# Designing a nanobody against a Desulfarculus nucleotidyl transferase domain protein

The target was a polymerase nucleotidyl transferase domain-containing protein from Desulfarculus sp.

Target sequence, possibly a single domain of the protein: MSPQAVNSARAAQELAHRIAPVLRRFGVVRAGLFGSVARGEAGPASDVDLLVEYQPGRRLRLRDLVALHDEVERVAGRKAQVIEYRLLRERIRERVLAEQVPVL

Starting nanobody, numbered sequentially rather than by an antibody scheme: EVQLVESGGGLVQTGGSLRLSCTASGSTPNIIAMGWYRQVPGTQYELVAGILRNGSTTYEDSVKGRFTISRDNAKNTLYLQMNSLKPEDTGMYYCAGYFSKKFSYSWGQGTQVTVSS

Co-folded model of the target and the binder:
């Protein structure tokens, strides 16, 4: 990313665009970026925080979880954390959902 | 070679709780994901819950909100906390470790979970 100030909403949307095809291949039906990337506070070392919801009835294997994570990191170019929406801690849920940048 | 040993299974009433443990020993540094699979006899194994080295998790739809996977890296132990158990949760539960570069699993011998009405 340019060292000059870049519109953070544009950067998050461009990242979302790169990630969305990966998520579709793994049966994700809803997703959002959250955390520092979504708030426009990301630095060069910031992780990508991603919320996902899988298609109901989706049979996931450990290899699928690994492959999804690896592909997200590859297209994002940095470390990623993938968290399911239903696992958000209640304390932060409202804030996180309000700040998220839709991916799917 | 990695050895995985499960424990914590048993008989419990509907609505009860159990905590499964899986201790890994041997050459563990290349396990990048761990999880719990279960099998009803005559069916395929299903991933119940999985966790990556970085802490990212996933759960089967029928257990979400009731089961929690966690890992204690200091003890090389994987846990499955099972709450609000149902008869449908009955099955043999297996701990699995996954090696991405070899595309292979290490499996435990299994621990039986039986949920009575």
């Amino acid at each position: 990313m340019s060292p000059q100030a870049v519109n953070s909403a544009r950067a998050a949307q461009e990242l979302a665009h790169r990630i969305a095809p990966v998520l579709r291949r793994f049966g994700v039906v809803r997703a959002g970026l959250f955390g520092s990337v979504a708030r426009g506070e990301a630095g060069p070392a910031s992780d990508v925080d991603l919320l996902v919801e899988y298609q109901p009835g989706r049979r996931l294997r450990l290899r699928d979880l690994v492959a999804l994570h690896d592909e997200v990191e590859r297209v994002a170019g940095r470390k990623a954390q993938v968290i399911e929406y239903r696992l958000l801690r209640e304390r932060i849920r409202e804030r996180v959902l309000a700040e998220q940048v839709p991916v799917l | 070679e990695v050895q995985l040993v499960e424990s914590g299974g048993g008989l419990v009433q509907t609505g009860g709780s159990l905590r499964l443990s899986c201790t890994a020993s041997g050459s563990t540094p290349n396990i990048i994901a761990m999880g719990w699979y279960r099998q009803v006899p005559g069916t395929q194994y299903e991933l119940v819950a999985g966790i990556l080295r970085n802490g990212s998790t996933t759960y089967e739809d029928s257990v979400k909100g009731r089961f929690t996977i966690s890992r204690d890296n200091a003890k090389n132990t994987l846990y499955l906390q099972m709450n609000s158990l149902k008869p449908e949760d009955t099955g043999m539960y297996y701990c699995a470790g996954y090696f991405s570069k070899k595309f292979s699993y290490s499996w435990g011998q299994g621990t039986q979970v039986t949920v009575s009405s």

All structures and changes in binding described here were computed, and none was checked by experiment.

## Round 1: S56N

S56N was expected to leave the strength of the complex about unchanged. The binder's Ser56, in CDR2, hydrogen-bonded to the backbone of Val82 in a target strand, and asparagine made the same bond. Nearby, binder Asn54 lost its bond to the backbone of target Ala80, and binder Leu52 lost touch with target Val66, while binder Tyr105 gained contact with target Arg63. Either small polar residue seemed to serve, and the starting design remained the baseline.

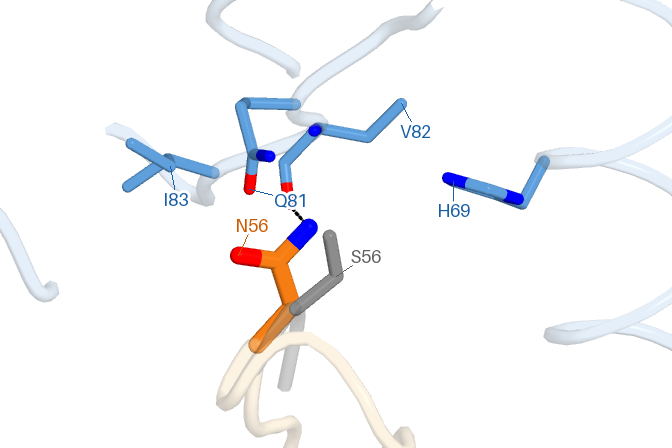
S56N is shown with target His69, Gln81, Val82 and Ile83, with the old side chain in gray, the new one in orange and target residues in blue. The close-ups each come from a single predicted structure, whose polar contacts are dashed; some don't hold up in repeat predictions, and the text doesn't count them.

## Round 2: Y105W

Y105W was a predicted loss for binding. In CDR3, the binder's Tyr105 lay against target Leu62 and hydrogen-bonded to the backbone of target Arg63. The tryptophan variant could not be placed reliably, so its contacts were unknown. A larger ring without the hydroxyl may have been unable to supply both the fit and the bond. Tyrosine stayed.

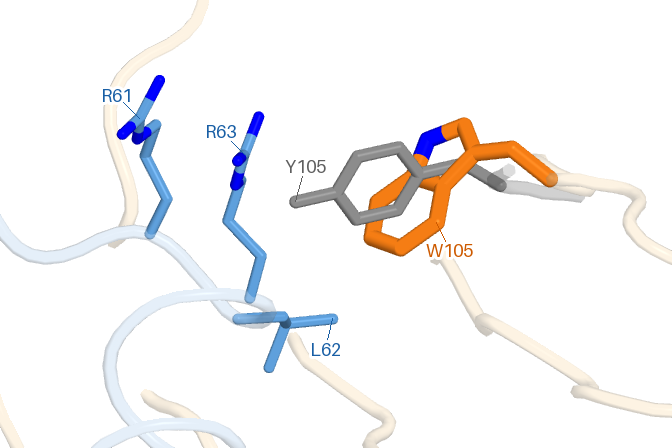
Y105W is overlaid on the earlier design's pose, beside target Arg61, Leu62 and Arg63.

## Round 3: Y98T/S100N/Y105L

Modelled binding after Y98T/S100N/Y105L was worse than that of the baseline. Among these CDR3 residues, Tyr98 covered the target's Leu62, Arg63 and Val66, Tyr105 also met Leu62 and Arg63, and Ser100 had no consistent partner. No dependable arrangement emerged for the variant. Removing both rings plausibly uncovered the helical patch, but the loss could not be assigned to any one substitution, and none was kept.

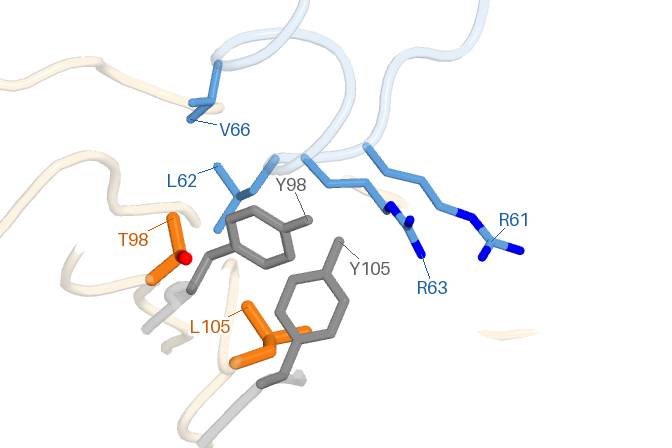
Y98T and Y105L are shown with target Arg61, Leu62, Arg63 and Val66.

## Round 4: L52I

L52I made little difference to predicted binding. The binder's Leu52, in CDR2, rested on Leu65, Val66 and His69 along a target helix. Isoleucine, equally large and hydrophobic but branched closer to the backbone, still met Leu65 and His69 while giving up Val66. That contact was apparently dispensable here, and the baseline kept leucine.

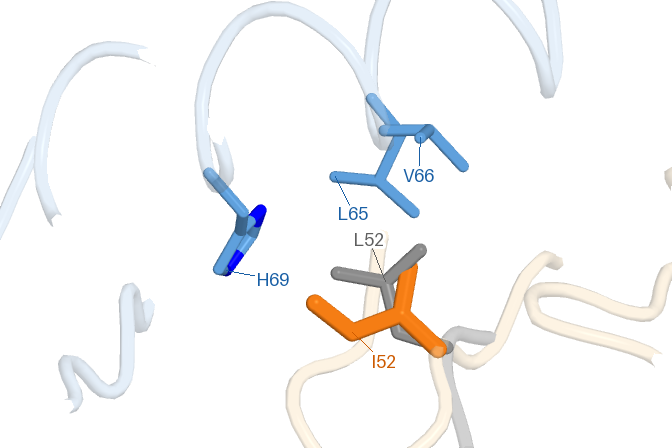
L52I is shown with target Leu65, Val66 and His69.

## Round 5: L52F

L52F was expected to weaken the complex. Where the binder's leucine had fitted against target Leu65, Val66 and His69, phenylalanine left the docking uncertain. Since isoleucine had been tolerated, the site probably suited a medium-sized aliphatic group better than a wide, rigid ring. The substitution was dropped.

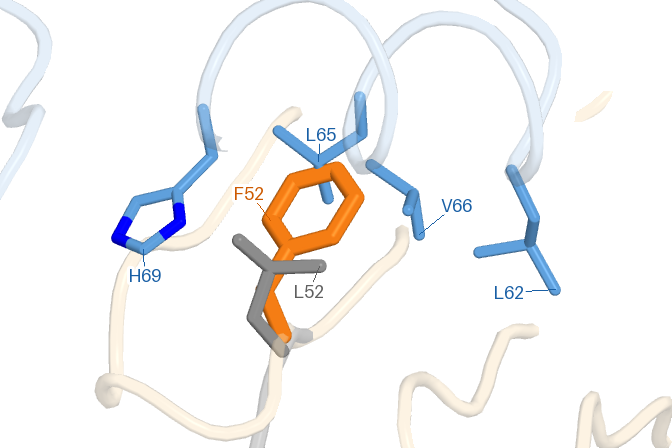
L52F is overlaid on the earlier design's pose, with target Leu62, Leu65, Val66 and His69.

## Round 6: I51W

The prediction for I51W was a loss for binding. The binder's Ile51, in CDR2, only grazed target Leu62 and Leu65, and the tryptophan variant had no trustworthy placement. Such light contacts did little to explain the result. This position usually points into a nanobody's core, so a bulky ring may have distorted CDR2 itself. Isoleucine was retained.

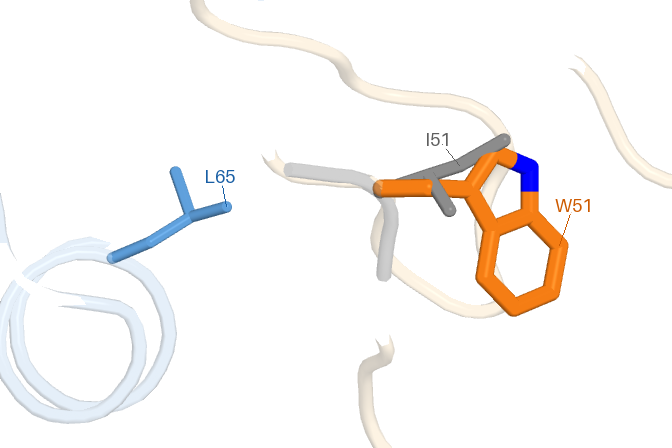
I51W is shown with target Leu65.

## Round 7: S56R

With S56R, computed binding fell below that of the baseline. Serine and asparagine at this binder position had both bonded to the backbone of target Val82, whereas arginine yielded no clear binding geometry. Its length, its positive charge or both may have been awkward so close to the target strand. Ser56 stayed in place.

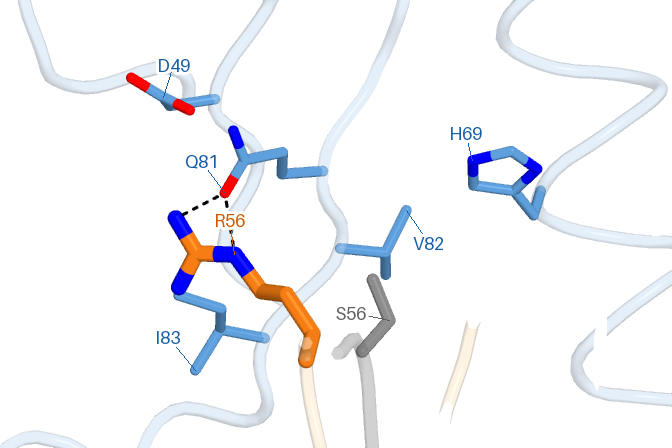
S56R is shown with target Asp49, His69, Gln81, Val82 and Ile83.

## Round 8: T57V

T57V was expected to strengthen the complex. The binder's Thr57, in CDR2, brushed target Val82, Glu84 and Leu87, and valine brushed only the last two, so the contacts did not account for the gain. Valine resembles threonine with a methyl in place of the hydroxyl and favors strand conformations, which might have steadied this part of the binder. T57V entered the baseline.

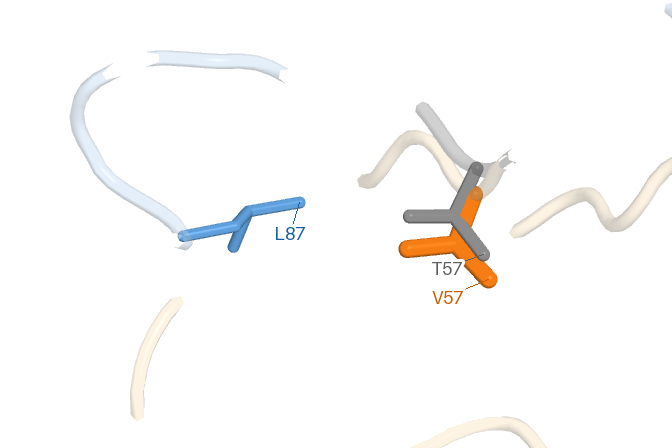
T57V is shown with target Leu87.

## Round 9: G35K

G35K was a large predicted loss for binding. The binder's Gly35, at the end of CDR1, made only glancing contact with target Leu62, around which binder Tyr37, Leu47, Tyr98 and Tyr105 were gathered. The lysine variant could not be positioned with confidence. A long, charged side chain probably intruded on the space that received this leucine, and it was not adopted.

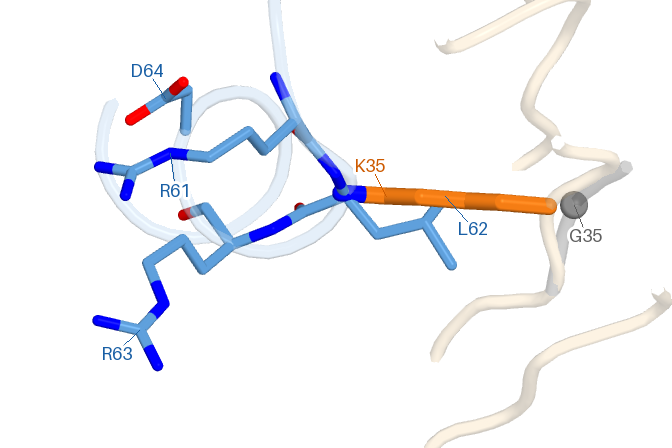
G35K is overlaid on the earlier design's pose, with target Arg61, Leu62, Arg63 and Asp64.

## Round 10: Y98S

After Y98S, modelled binding was poorer than the baseline's. The binder's Tyr98 had spanned target Leu62, Arg63 and Val66, while serine made no lasting contact with the target. This substitution tested the position alone, and it suggested that the broad ring provided hydrophobic cover that a short polar group could not. Tyrosine was kept.

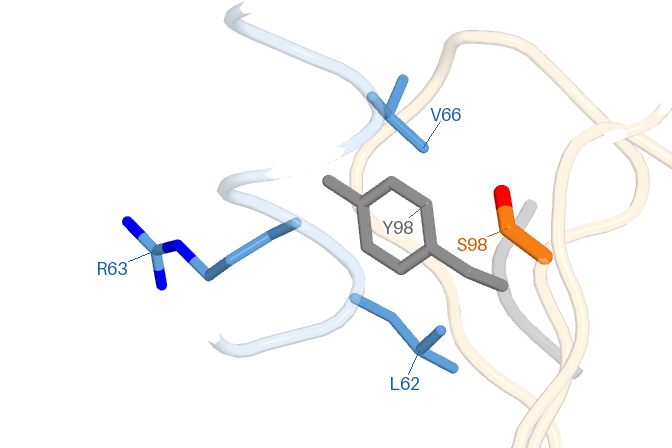
Y98S is shown with target Leu62, Arg63 and Val66.

## Round 11: I32N

I32N was predicted to tighten the complex. The binder's residue 32, in CDR1, leaned on target Val66 both as isoleucine and as asparagine, so the contacts offered no explanation. One possibility was that a partly exposed position suited a polar group, which could still touch the valine. I32N joined T57V in the baseline.

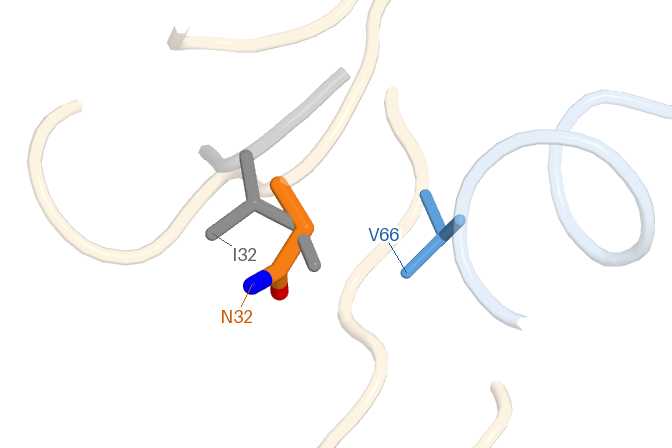
I32N is shown with target Val66.

## Round 12: Y98R

Y98R came out as a severe loss for predicted binding. In place of the binder ring that covered target Leu62, Arg63 and Val66, it put a flexible, positively charged chain, and the resulting complex was poorly defined. Like serine, arginine lacked the aromatic ring, and it may also have been repelled by Arg63, which would fit the larger loss. Tyr98 remained.

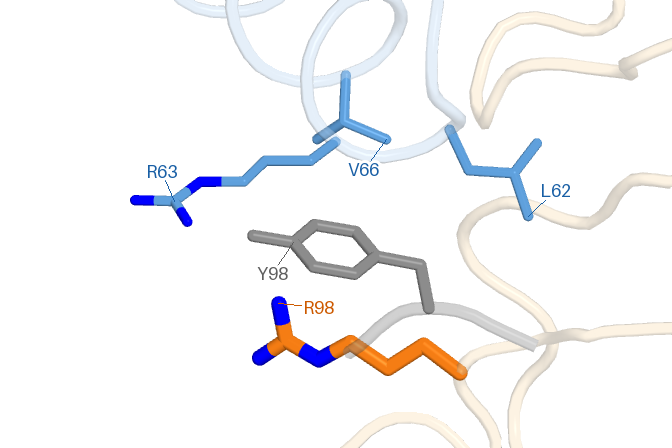
Y98R is overlaid on the earlier design's pose, with target Leu62, Arg63 and Val66.

## Round 13: G35S

Computed binding after G35S was far worse than that of the baseline. The binder's glycine had just skimmed target Leu62, and with serine no convincing placement was found. Serine is small and uncharged, so lysine's charge alone could not explain this position's sensitivity. More likely there was almost no room for a side chain, and glycine was kept.

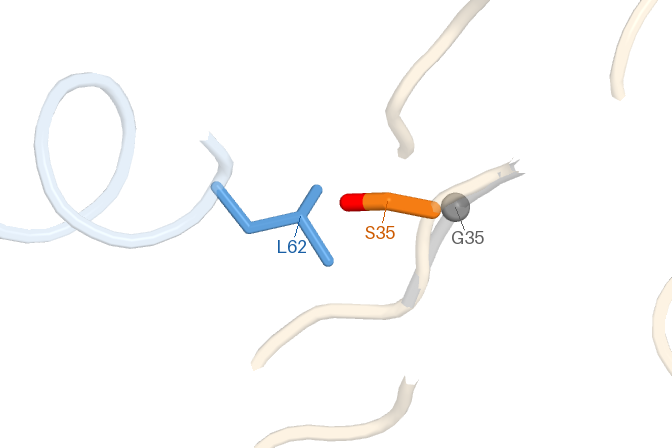
G35S is overlaid on the earlier design's pose, beside target Leu62.

## Round 14: N54G

N54G was expected to leave binding much as it was. The binder's Asn54, in CDR2, hydrogen-bonded to target His69 and the backbone of target Ala80, whereas glycine only brushed target Gln81. Exposed hydrogen bonds often contribute little because water can replace them, and glycine may also have eased the turn of the loop. The baseline retained asparagine.

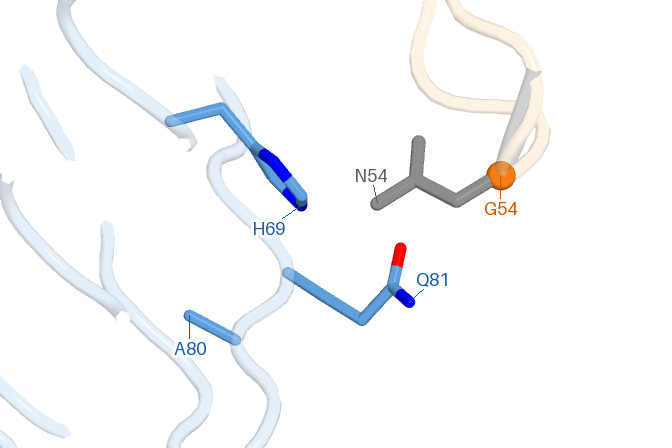
N54G is shown with target His69, Ala80 and Gln81.

## Round 15: F103I

F103I was a major loss for modelled binding. Neither phenylalanine nor isoleucine at this CDR3 position of the binder held a persistent contact with the target, so the contacts left the result unexplained. An indirect effect was possible, since isoleucine's branching near the backbone can restrict the shape of a loop. The substitution was discarded.

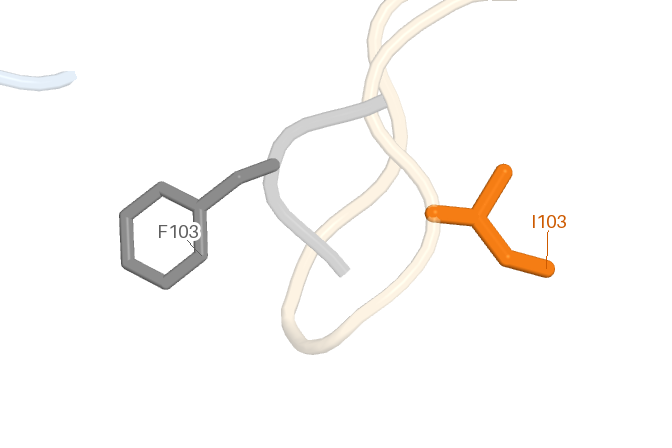
F103I is shown with the old binder overlaid on the new pose, and no target residue is near enough to be drawn.

## Round 16: F103D

Predicted binding after F103D was better than that of the baseline. The binder's phenylalanine had lacked a regular partner, but aspartate formed a salt bridge with target Arg63. The gain probably came from this charge pairing, which neither phenylalanine nor isoleucine could offer. F103D was carried forward with T57V and I32N.

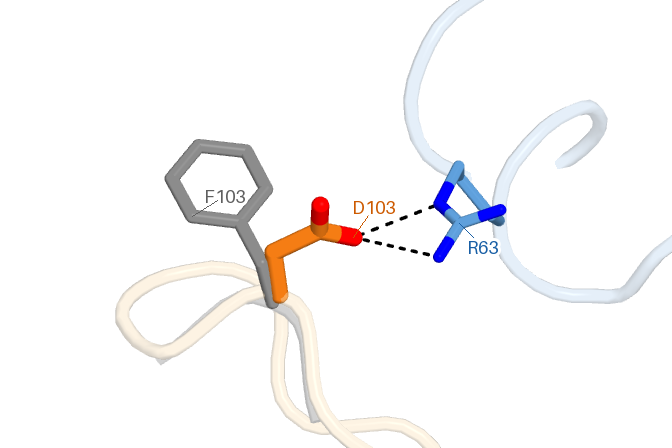
F103D is shown with target Arg63.

## Round 17: S56D/T58K/S100K

S56D/T58K/S100K was expected to strengthen the complex. In the baseline, the binder's Ser56 by now only grazed target Val82, whereas Asp56 sat against target Gln81 and Val82 and hydrogen-bonded to the Val82 backbone. Also in CDR2, Thr58 had touched target Leu65 and bonded to target Glu84. Lys58 gave up that bond but lay along target Tyr54, Leu65 and Glu84, with its charge near the like charge of target Arg86.

In CDR3, Ser100 had brushed target Val66, while Lys100 rested on it and formed a salt bridge with target Asp70. Elsewhere, binder Lys64 lost its bond to the backbone of target Arg86 and its contact with target Leu87. The added packing and charge pairing plausibly outweighed these costs, though no substitution could be credited individually. All three entered the baseline.

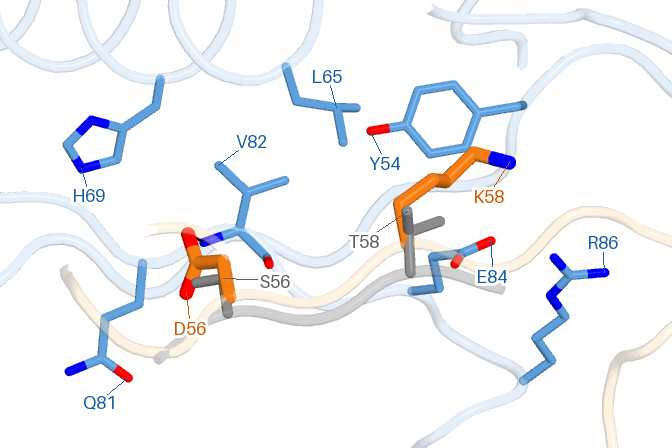
S56D and T58K are shown with target Tyr54, Leu65, His69, Gln81, Val82, Glu84 and Arg86.

## Round 18: G35R

G35R was a large predicted loss for binding. The binder's glycine had sat lightly beside target Leu62, but the arginine variant docked differently, with Arg35 against target His69 and Asp70 and forming salt bridges to target Asp70 and Glu73. Those pairings evidently did not make up for leaving the original arrangement. As with lysine and serine, lack of room was the likely cause, and glycine stayed.

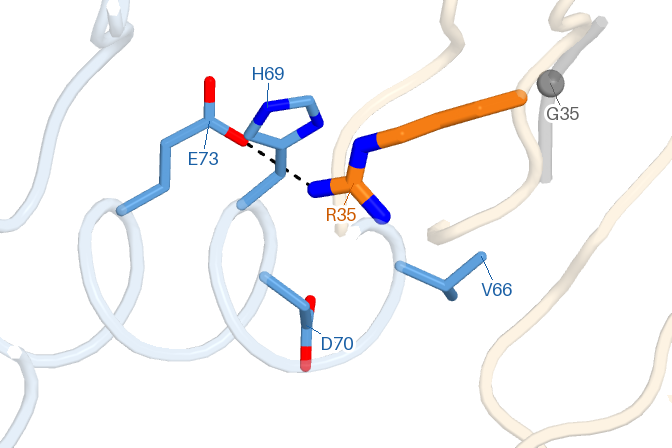
G35R is shown with the old binder overlaid on the new pose, alongside target Val66, His69, Asp70 and Glu73.

## The final design

The best design was the one from round 17, carrying I32N/S56D/T57V/T58K/S100K/F103D. It was predicted to bind far better than the starting nanobody, and its interface was modelled with confidence.

Final sequence: EVQLVESGGGLVQTGGSLRLSCTASGSTPNINAMGWYRQVPGTQYELVAGILRNGDVKYEDSVKGRFTISRDNAKNTLYLQMNSLKPEDTGMYYCAGYFKKKDSYSWGQGTQVTVSS

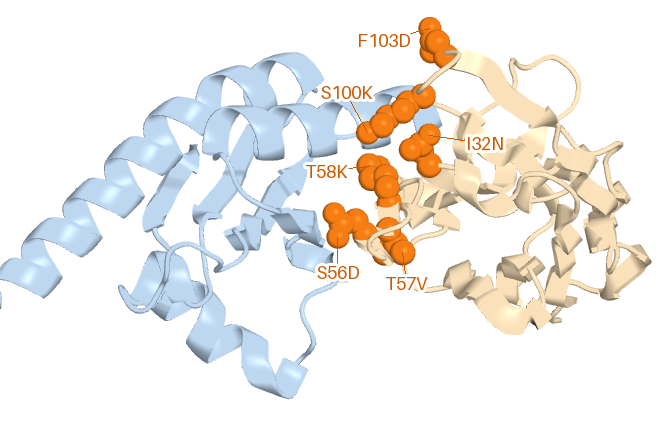
The whole final complex is shown with the target in pale blue, the binder in pale orange and the side chains that differ from the start as orange spheres.

## What the target wants from a binder

The predictions favored close cover of the target's helical patch at Leu62, Arg63, Leu65 and Val66. On the binder, this meant tyrosines at 98 and 105, leucine or isoleucine at 52, and glycine at 35, probably to leave room for target Leu62. The binder's framework residues Tyr37 and Leu47 also met that leucine, and its Glu46 paired with target Arg59, although these positions were never varied.

Around this patch, the predictions favored complementary charge, most clearly binder Asp103 opposite target Arg63. Binder Lys100, opposite target Asp70, was favored as part of a set with Asp56 and Lys58, which lay against the target's strands. Binder position 56 accepted short polar side chains able to bond to the backbone of target Val82, while the hydrogen bonds of binder Asn54 appeared dispensable. Asn32 and Val57 in the binder were also preferred, for reasons the contacts did not reveal.

The predictions argued against adding a side chain at binder position 35, placing larger rings at 51, 52 or 105, or using arginine at 56, serine or arginine at 98, or isoleucine at 103. New salt bridges accompanied predicted gains when they added to the existing fit around target Leu62, but not when the binder docked in a different way.